Biochemist: Let's work through a nanobody modelled against AdaA, a bacterial protein from Clostridiaceae that couples DNA repair to switching on genes. Residues are numbered straight along each chain, not by an antibody scheme.
Target, AdaA (possibly one domain of it): MLISLNKFFSDKMMDLSITKIDRDNKIPHILDYINKNLSKKLSLDLLSSIFYINKYHLCHLFKKNTGFTVQEYVIYKRIMKAKELLSQGISAVETCDAVGFGDYSNFYRYFKKVVGKTPKEFFMQ
Starting nanobody: QVQLQESGGGLVQAGGSLRLSCAASGRTNSIFVVGWFRQAPGKEREFVAAINLLLDTTNYADSVKGRFTISRDNAKNTVYLQMNSLKPEDTAVYYCAAKDLERLRPQYDYWGQGTQVTVSS

Modelled complex:
Amino acid sequence: MLISLNKFFSDKMMDLSITKIDRDNKIPHILDYINKNLSKKLSLDLLSSIFYINKYHLCHLFKKNTGFTVQEYVIYKRIMKAKELLSQGISAVETCDAVGFGDYSNFYRYFKKVVGKTPKEFFMQ
Amino acid sequence: QVQLQESGGGLVQAGGSLRLSCAASGRTNSIFVVGWFRQAPGKEREFVAAINLLLDTTNYADSVKGRFTISRDNAKNTVYLQMNSLKPEDTAVYYCAAKDLERLRPQYDYWGQGTQVTVSS
Repeated sequence: MLISLNKFFSDKMMDLSITKIDRDNKIPHILDYINKNLSKKLSLDLLSSIFYINKYHLCHLFKKNTGFTVQEYVIYKRIMKAKELLSQGISAVETCDAVGFGDYSNFYRYFKKVVGKTPKEFFMQ
Repeated sequence: QVQLQESGGGLVQAGGSLRLSCAASGRTNSIFVVGWFRQAPGKEREFVAAINLLLDTTNYADSVKGRFTISRDNAKNTVYLQMNSLKPEDTAVYYCAAKDLERLRPQYDYWGQGTQVTVSS
């Protein structure tokens, strides 16, 4: 494995950038964390703790920068992942658990709202 | 990609009612926020009401609370603004707008052409 001078300088400059961005804009890092952890509980309390930000300020900042709430974003991304898993042949019940929904009726409802079909209809296509 | 078309505007006497419609067409799968804005001559465009189609929540400007109701039909491609107890100061061009969750920015991404509402005294 080879490490170039350009990679070394890029990584060091990114580290310095992250420190300054952490004071002013944590949203890209929060989005990345959500996308990598969809199967887990993603509460405002947890995100507040991880990113060292008051949860009420987190809600405001997230909405201001993305135009959506954390809840809306998480629901949408979980449903998009669910489409992928159903397409791979994973059952609707197993998919619901795998993408972090704790309640199948909520999974069913949001899947239909986002996809326009029930999980069963989508799976059968 | 998404097209919005308003309808239902017109002339009405003060105290009357109108129902505006916003029909969405095109790729609407990621459209979950629809709002109404209005602009009177010589004034800036102002927020009126919005509905979140994913969470089924609504939000209203203080000037219209209790008089206007935003809703959607079961088809999910049409949003309504029921305007009751209309006042001359409600006279404006009303615009429908939508946010696309795939764009992830604070602005409304799509706008209709507007429909004129005129409230006479």
How does the starting design sit?

Structural biologist: All three CDRs touch a surface built from target helices and the loop at Gly67, Phe68 and Thr69. In CDR1, the binder's Phe32 lies against target Tyr76 and Val114, and Val33 against Phe68. In CDR2, Asn52 hydrogen-bonds to target Glu72, Leu54 and Leu55 add nonpolar contacts, and Asp56 forms a salt bridge with target Lys113. In CDR3, Lys99, Leu101, Glu102 and Leu104 cover a stretch from target Thr66 to Tyr76. None of this has been measured: the structures are predicted, and each mutation's effect is read from the model's own interface score. Whether any of these designs really binds is unknown.

Biochemist: The first candidate carries Asp100→Asn, in CDR3. What happens?

Structural biologist: Predicted affinity is lower, so the parent stays the starting design. Asp100 only just reaches target Phe68, and the model finds no reliable placement for Asn100. The swap removes a negative charge at similar size, but so slight a contact doesn't explain the drop.

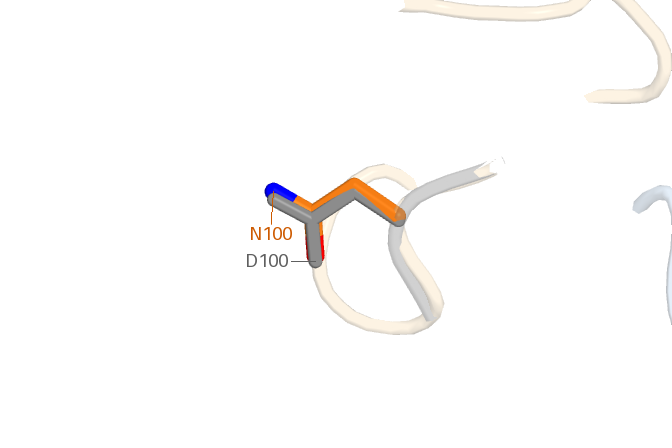
Asp100→Asn laid onto the earlier design's pose, with the old side chain gray, the new one orange and target residues in blue wherever shown; here none is close enough to be drawn. Throughout, dashed lines are the polar contacts of just the one model drawn; the description keeps to bonds found in a majority of the models.

Biochemist: Next, Leu104→Gly, further along CDR3.

Structural biologist: This candidate is far inferior by the score, and the parent is unchanged. Leu104 rests against target Thr66 and Tyr73. Glycine has no side chain to fill that space, which probably contributes to the loss, and the model can't place it with confidence.

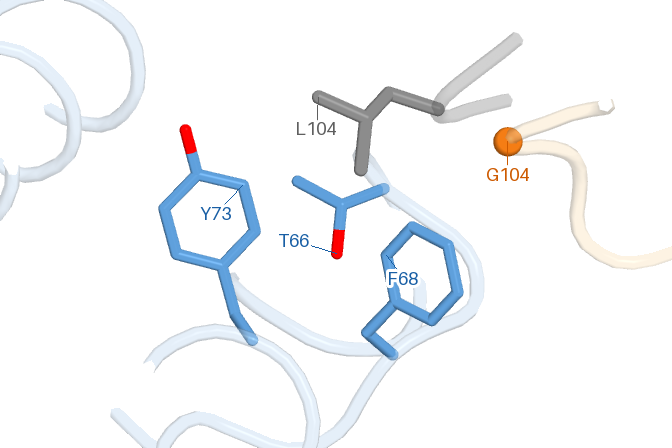
Leu104→Gly, with target residues Thr66, Phe68 and Tyr73.

Biochemist: And Leu55→Ile in CDR2?

Structural biologist: Predicted affinity barely moves, and the mutation is not carried forward. Leu55 touches target Gln71 and Glu72, while Ile55 keeps only Glu72. The two side chains are equally large and nonpolar, which may be why the exchange costs so little.

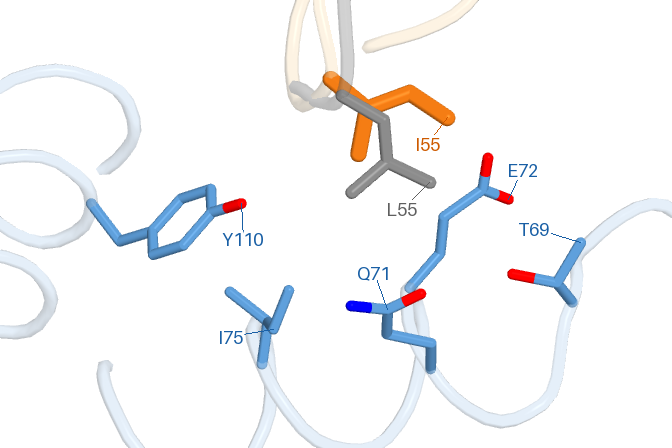
Leu55→Ile, with target residues Thr69, Gln71, Glu72, Ile75 and Tyr110.

Biochemist: The same exchange one residue earlier, then: Leu54→Ile.

Structural biologist: Here predicted affinity is much lower, and the starting design remains the parent. Leu54 contacts target Glu72, Ile75 and Tyr110, and its backbone hydrogen-bonds to target Lys113. The model no longer gives a dependable position for Ile54. Size and greasiness are the same, so the likelier culprit is shape: isoleucine branches right next to the backbone.

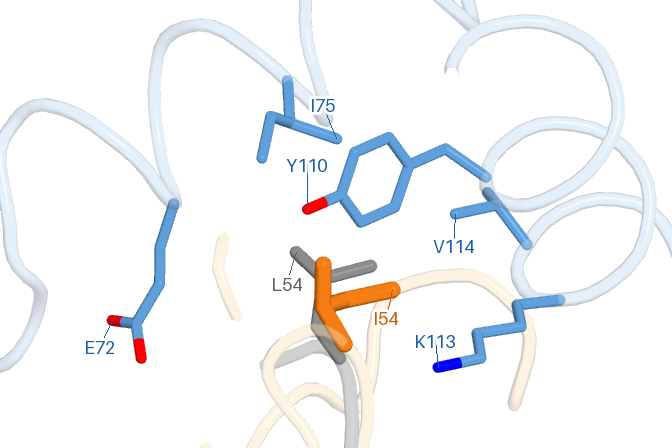
Leu54→Ile, with target residues Glu72, Ile75, Tyr110, Lys113 and Val114.

Biochemist: Back to position 104, now with a larger side chain: Leu104→Phe.

Structural biologist: It is inferior by the score, though not by as much as glycine was, and the parent holds. The leucine's contacts with target Thr66 and Tyr73 are not replaced by any the model trusts. With glycine and phenylalanine both scoring lower, a side chain of about leucine's size seems to suit this spot.

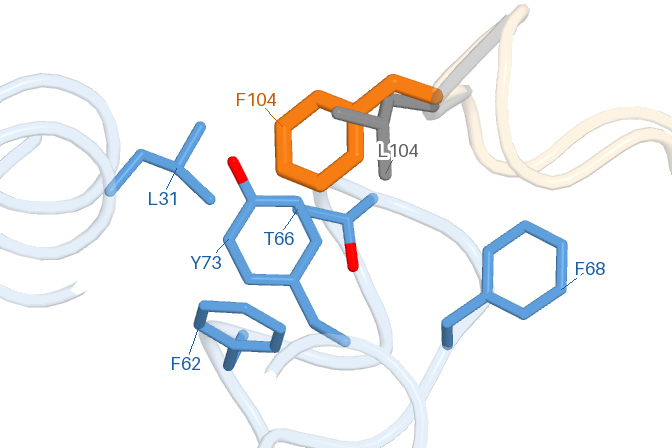
Leu104→Phe laid onto the earlier design's pose, with target residues Leu31, Phe62, Thr66, Phe68 and Tyr73.

Biochemist: What about Pro106→Gly, near the end of CDR3?

Structural biologist: Predicted affinity is lower, and the mutation is dropped. Pro106 sits at the edge, lightly brushing target Lys64, Asn65, Thr66 and Gly67, and Gly106 has no well-defined position. Glycine is smaller and much more flexible than proline, so a looser loop may be part of the cost.

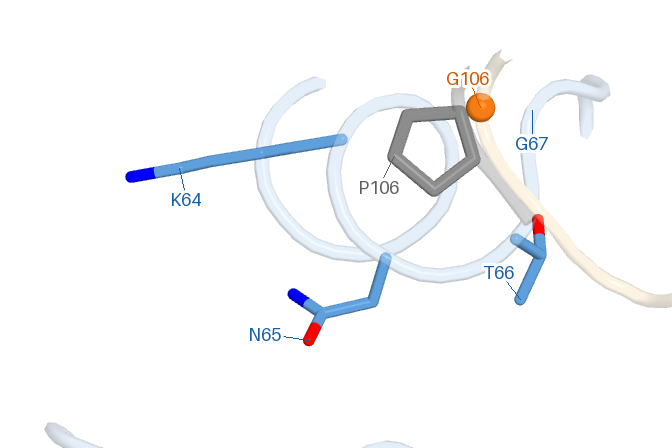
Pro106→Gly, with target residues Lys64, Asn65, Thr66 and Gly67.

Biochemist: Now Leu101→Ile, in the middle of CDR3.

Structural biologist: Predicted affinity is much higher, and this candidate becomes the parent. Yet the contact list gets shorter: Leu101 touches target Phe68, Glu72, Tyr73 and Tyr76, while Ile101 keeps only Phe68 and Tyr76. The side chain is still nonpolar and of equal size, and the contacts don't explain the gain.

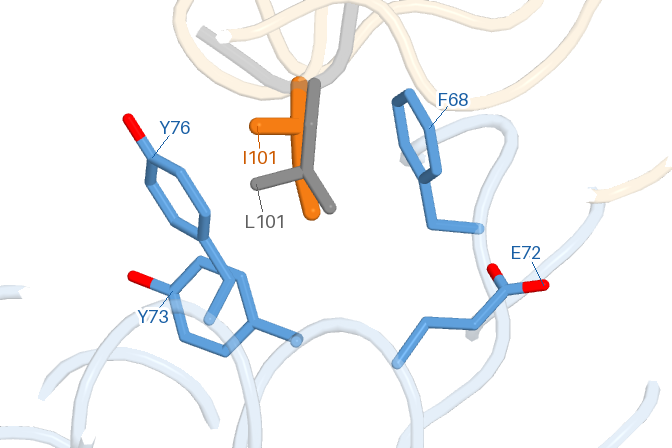
Leu101→Ile, with target residues Phe68, Glu72, Tyr73 and Tyr76.

Biochemist: On that new parent, Val33→Trp in CDR1.

Structural biologist: The score favors it, so Trp33 joins Ile101 in the parent. Val33 touches only target Phe68. Trp33 keeps that contact and adds a hydrogen bond to target Glu72, while the binder's Leu55 loses its own contact with Glu72. A large aromatic side chain beside a phenylalanine, with a polar group to offer as well, plausibly accounts for the gain.

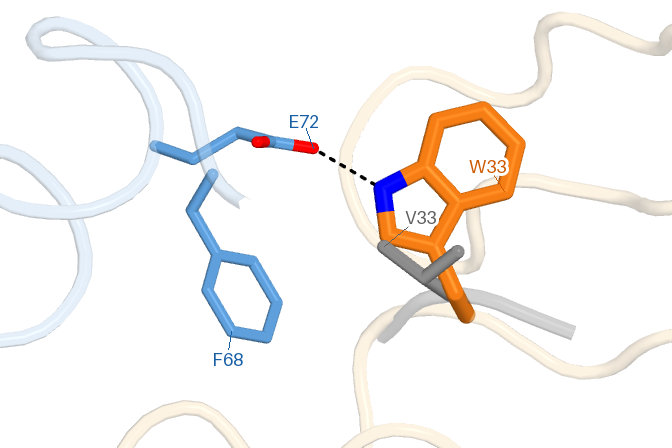
Val33→Trp, with target residues Phe68 and Glu72.

Biochemist: Then Asn52→Arg in CDR2, which puts a positive charge at the interface.

Structural biologist: Predicted affinity is higher again, and Arg52 is carried forward with Ile101 and Trp33. Asn52 has a single hydrogen bond to target Glu72. Arg52 forms a salt bridge with Glu72 and hydrogen-bonds to the backbone of target Gly67, despite lying near the like-charged target Lys63. Trp33 gives up its hydrogen bond to Glu72, though it stays against Phe68. Pairing opposite charges is the likely benefit, apparently outweighing the nearby lysine.

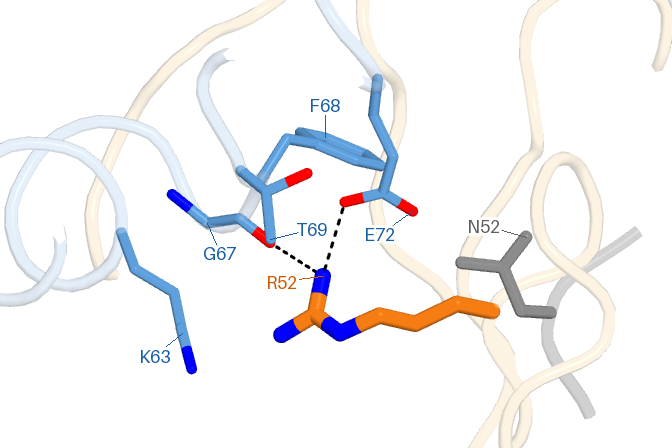
Asn52→Arg, with target residues Lys63, Gly67, Phe68, Thr69 and Glu72.

Biochemist: Position 101 again, this time Ile101→Phe.

Structural biologist: This one is inferior by the score, and isoleucine stays. Phe101 keeps target Phe68 and Tyr76 and regains Glu72 and Tyr73, the same four residues the original leucine touched. More contacts, lower score: a tally of neighbors is a poor guide here. The extra bulk may be unwelcome, as nearby Glu102 and Leu104 each lose a target contact, with Tyr76 and Leu31 respectively.

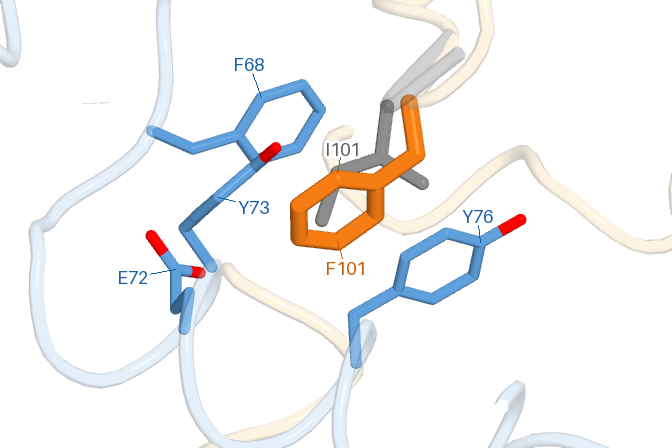
Ile101→Phe, with target residues Phe68, Glu72, Tyr73 and Tyr76.

Biochemist: And Leu55→Met?

Structural biologist: No real change in predicted affinity, so the parent keeps its leucine. Met55 holds on to target Gln71 and exchanges Glu72 for Ile75 and Tyr110. As with isoleucine earlier, one nonpolar side chain appears to do about as well as another here.

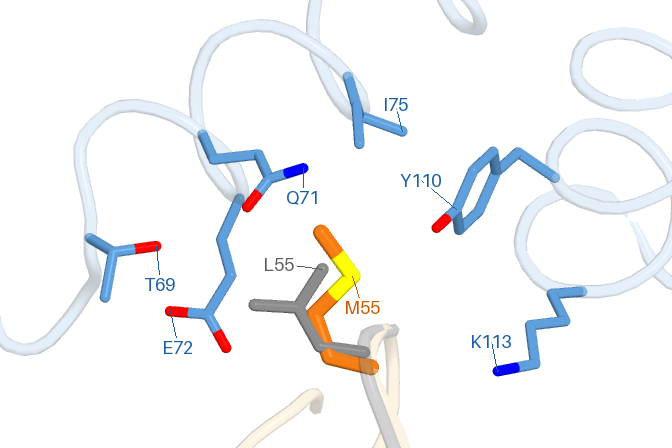
Leu55→Met, with target residues Thr69, Gln71, Glu72, Ile75, Tyr110 and Lys113.

Biochemist: Lys99→Trp puts a big aromatic near target Phe68, at the start of CDR3.

Structural biologist: Predicted affinity falls a long way, and Lys99 remains in the parent. The lysine lies along target Gly67 and Phe68, whereas Trp99 has no trustworthy placement. The mutation removes a positive charge and adds bulk together, so this one candidate can't say which matters more.

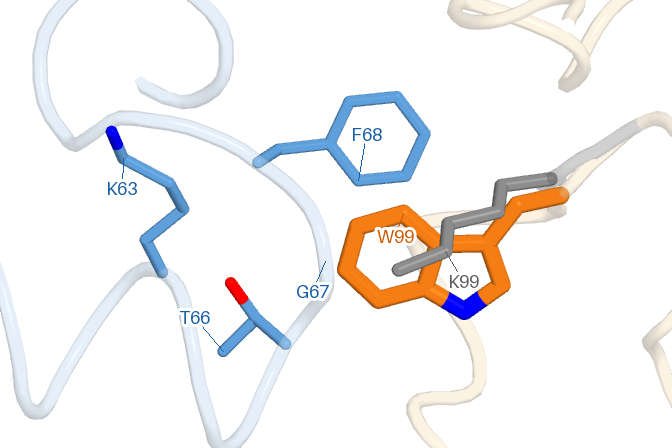
Lys99→Trp laid onto the earlier design's pose, with target residues Lys63, Thr66, Gly67 and Phe68.

Biochemist: At position 52, Arg52→Tyr trades the charge for an aromatic ring.

Structural biologist: It scores far below the parent, which keeps Arg52. The salt bridge with target Glu72 and the hydrogen bond to the backbone of Gly67 both disappear, leaving Tyr52 against target Lys63. An uncharged tyrosine can't pair with the glutamate's charge, a likely reason for the fall.

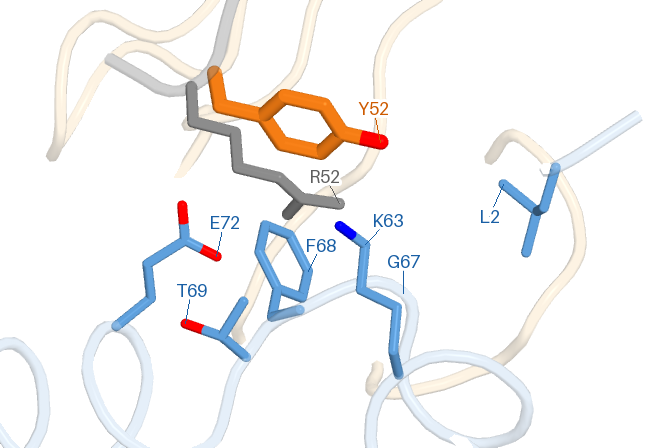
Arg52→Tyr, with target residues Leu2, Lys63, Gly67, Phe68, Thr69 and Glu72.

Biochemist: Ile101→His, then, a polar ring at the same CDR3 position.

Structural biologist: Predicted affinity is much lower, and Ile101 stays in the parent. His101 touches the same target residues, Phe68 and Tyr76, so its own contacts don't reveal the problem. Around it, Phe32 loses Tyr76, Lys99 loses Phe68, and Glu102 loses its hydrogen bond to Tyr76. A polar side chain is probably a poor match for these two aromatic neighbors.

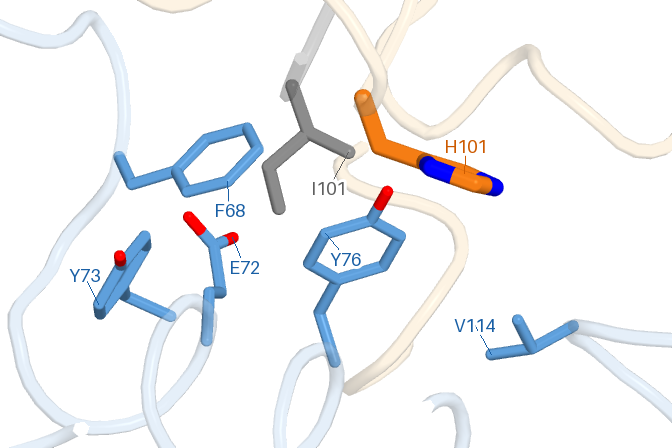
Ile101→His, with target residues Phe68, Glu72, Tyr73, Tyr76 and Val114.

Biochemist: And Leu54→Gln in CDR2?

Structural biologist: By the score it is far inferior, and the parent stands. Gln54 keeps the backbone hydrogen bond to target Lys113 and the contact with Glu72, and even adds Ile75. Meanwhile Arg52 loses its contact with Glu72 and its hydrogen bond to the backbone of Gly67. Swapping a nonpolar side chain for a polar one likely hurts, even with the backbone bond intact.

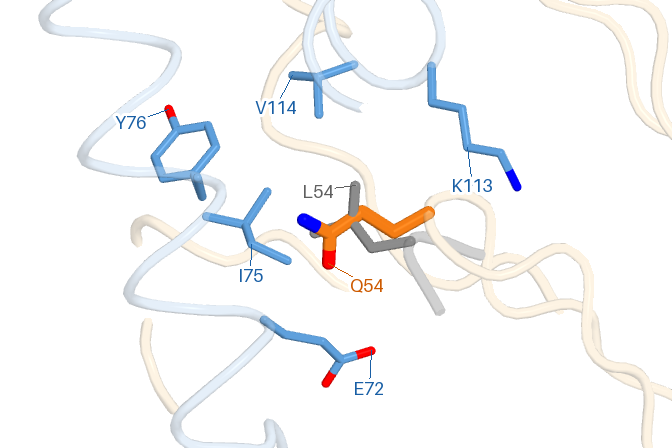
Leu54→Gln, with target residues Glu72, Ile75, Tyr76, Lys113 and Val114.

Biochemist: So which design comes out on top?

Structural biologist: The parent with Leu101→Ile/Val33→Trp/Asn52→Arg. Its predicted affinity is much higher than the starting design's, and its modelled interface is confident.
Final nanobody: QVQLQESGGGLVQAGGSLRLSCAASGRTNSIFWVGWFRQAPGKEREFVAAIRLLLDTTNYADSVKGRFTISRDNAKNTVYLQMNSLKPEDTAVYYCAAKDIERLRPQYDYWGQGTQVTVSS

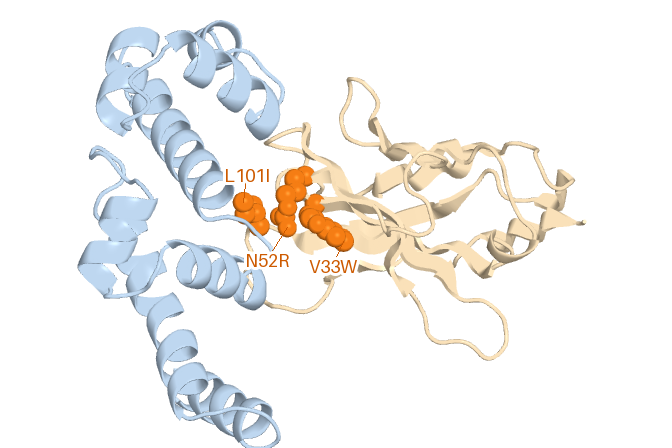
The whole final complex, with the target pale blue, the binder pale orange and the side chains that differ from the start as orange spheres.

Biochemist: What does this target want from a binder, then?

Structural biologist: The predictions favor a nonpolar core with charges matched around it. At 101, beside target Phe68 and Tyr76, they favor isoleucine over leucine, phenylalanine and histidine, for reasons the contacts leave open. At 33, tryptophan against Phe68 is preferred to valine. At 54, leucine looks hard to replace: both a branched and a polar substitute score far lower. At 104, near Thr66 and Tyr73, leucine does better than nothing or a larger ring.

For charge, arginine at 52 suits target Glu72 better than asparagine or tyrosine. Lysine at 99 beats tryptophan, while Asp56 facing target Lys113 looks sensible but was never varied. Position 55 is forgiving among the nonpolar side chains tried. Asp100 and Pro106 are best left alone on the evidence of one substitution each, even though they touch little.

What to avoid is a polar side chain at 54 or 101, glycine at 104 or 106, and the assumption that more contacts mean a better predicted binder.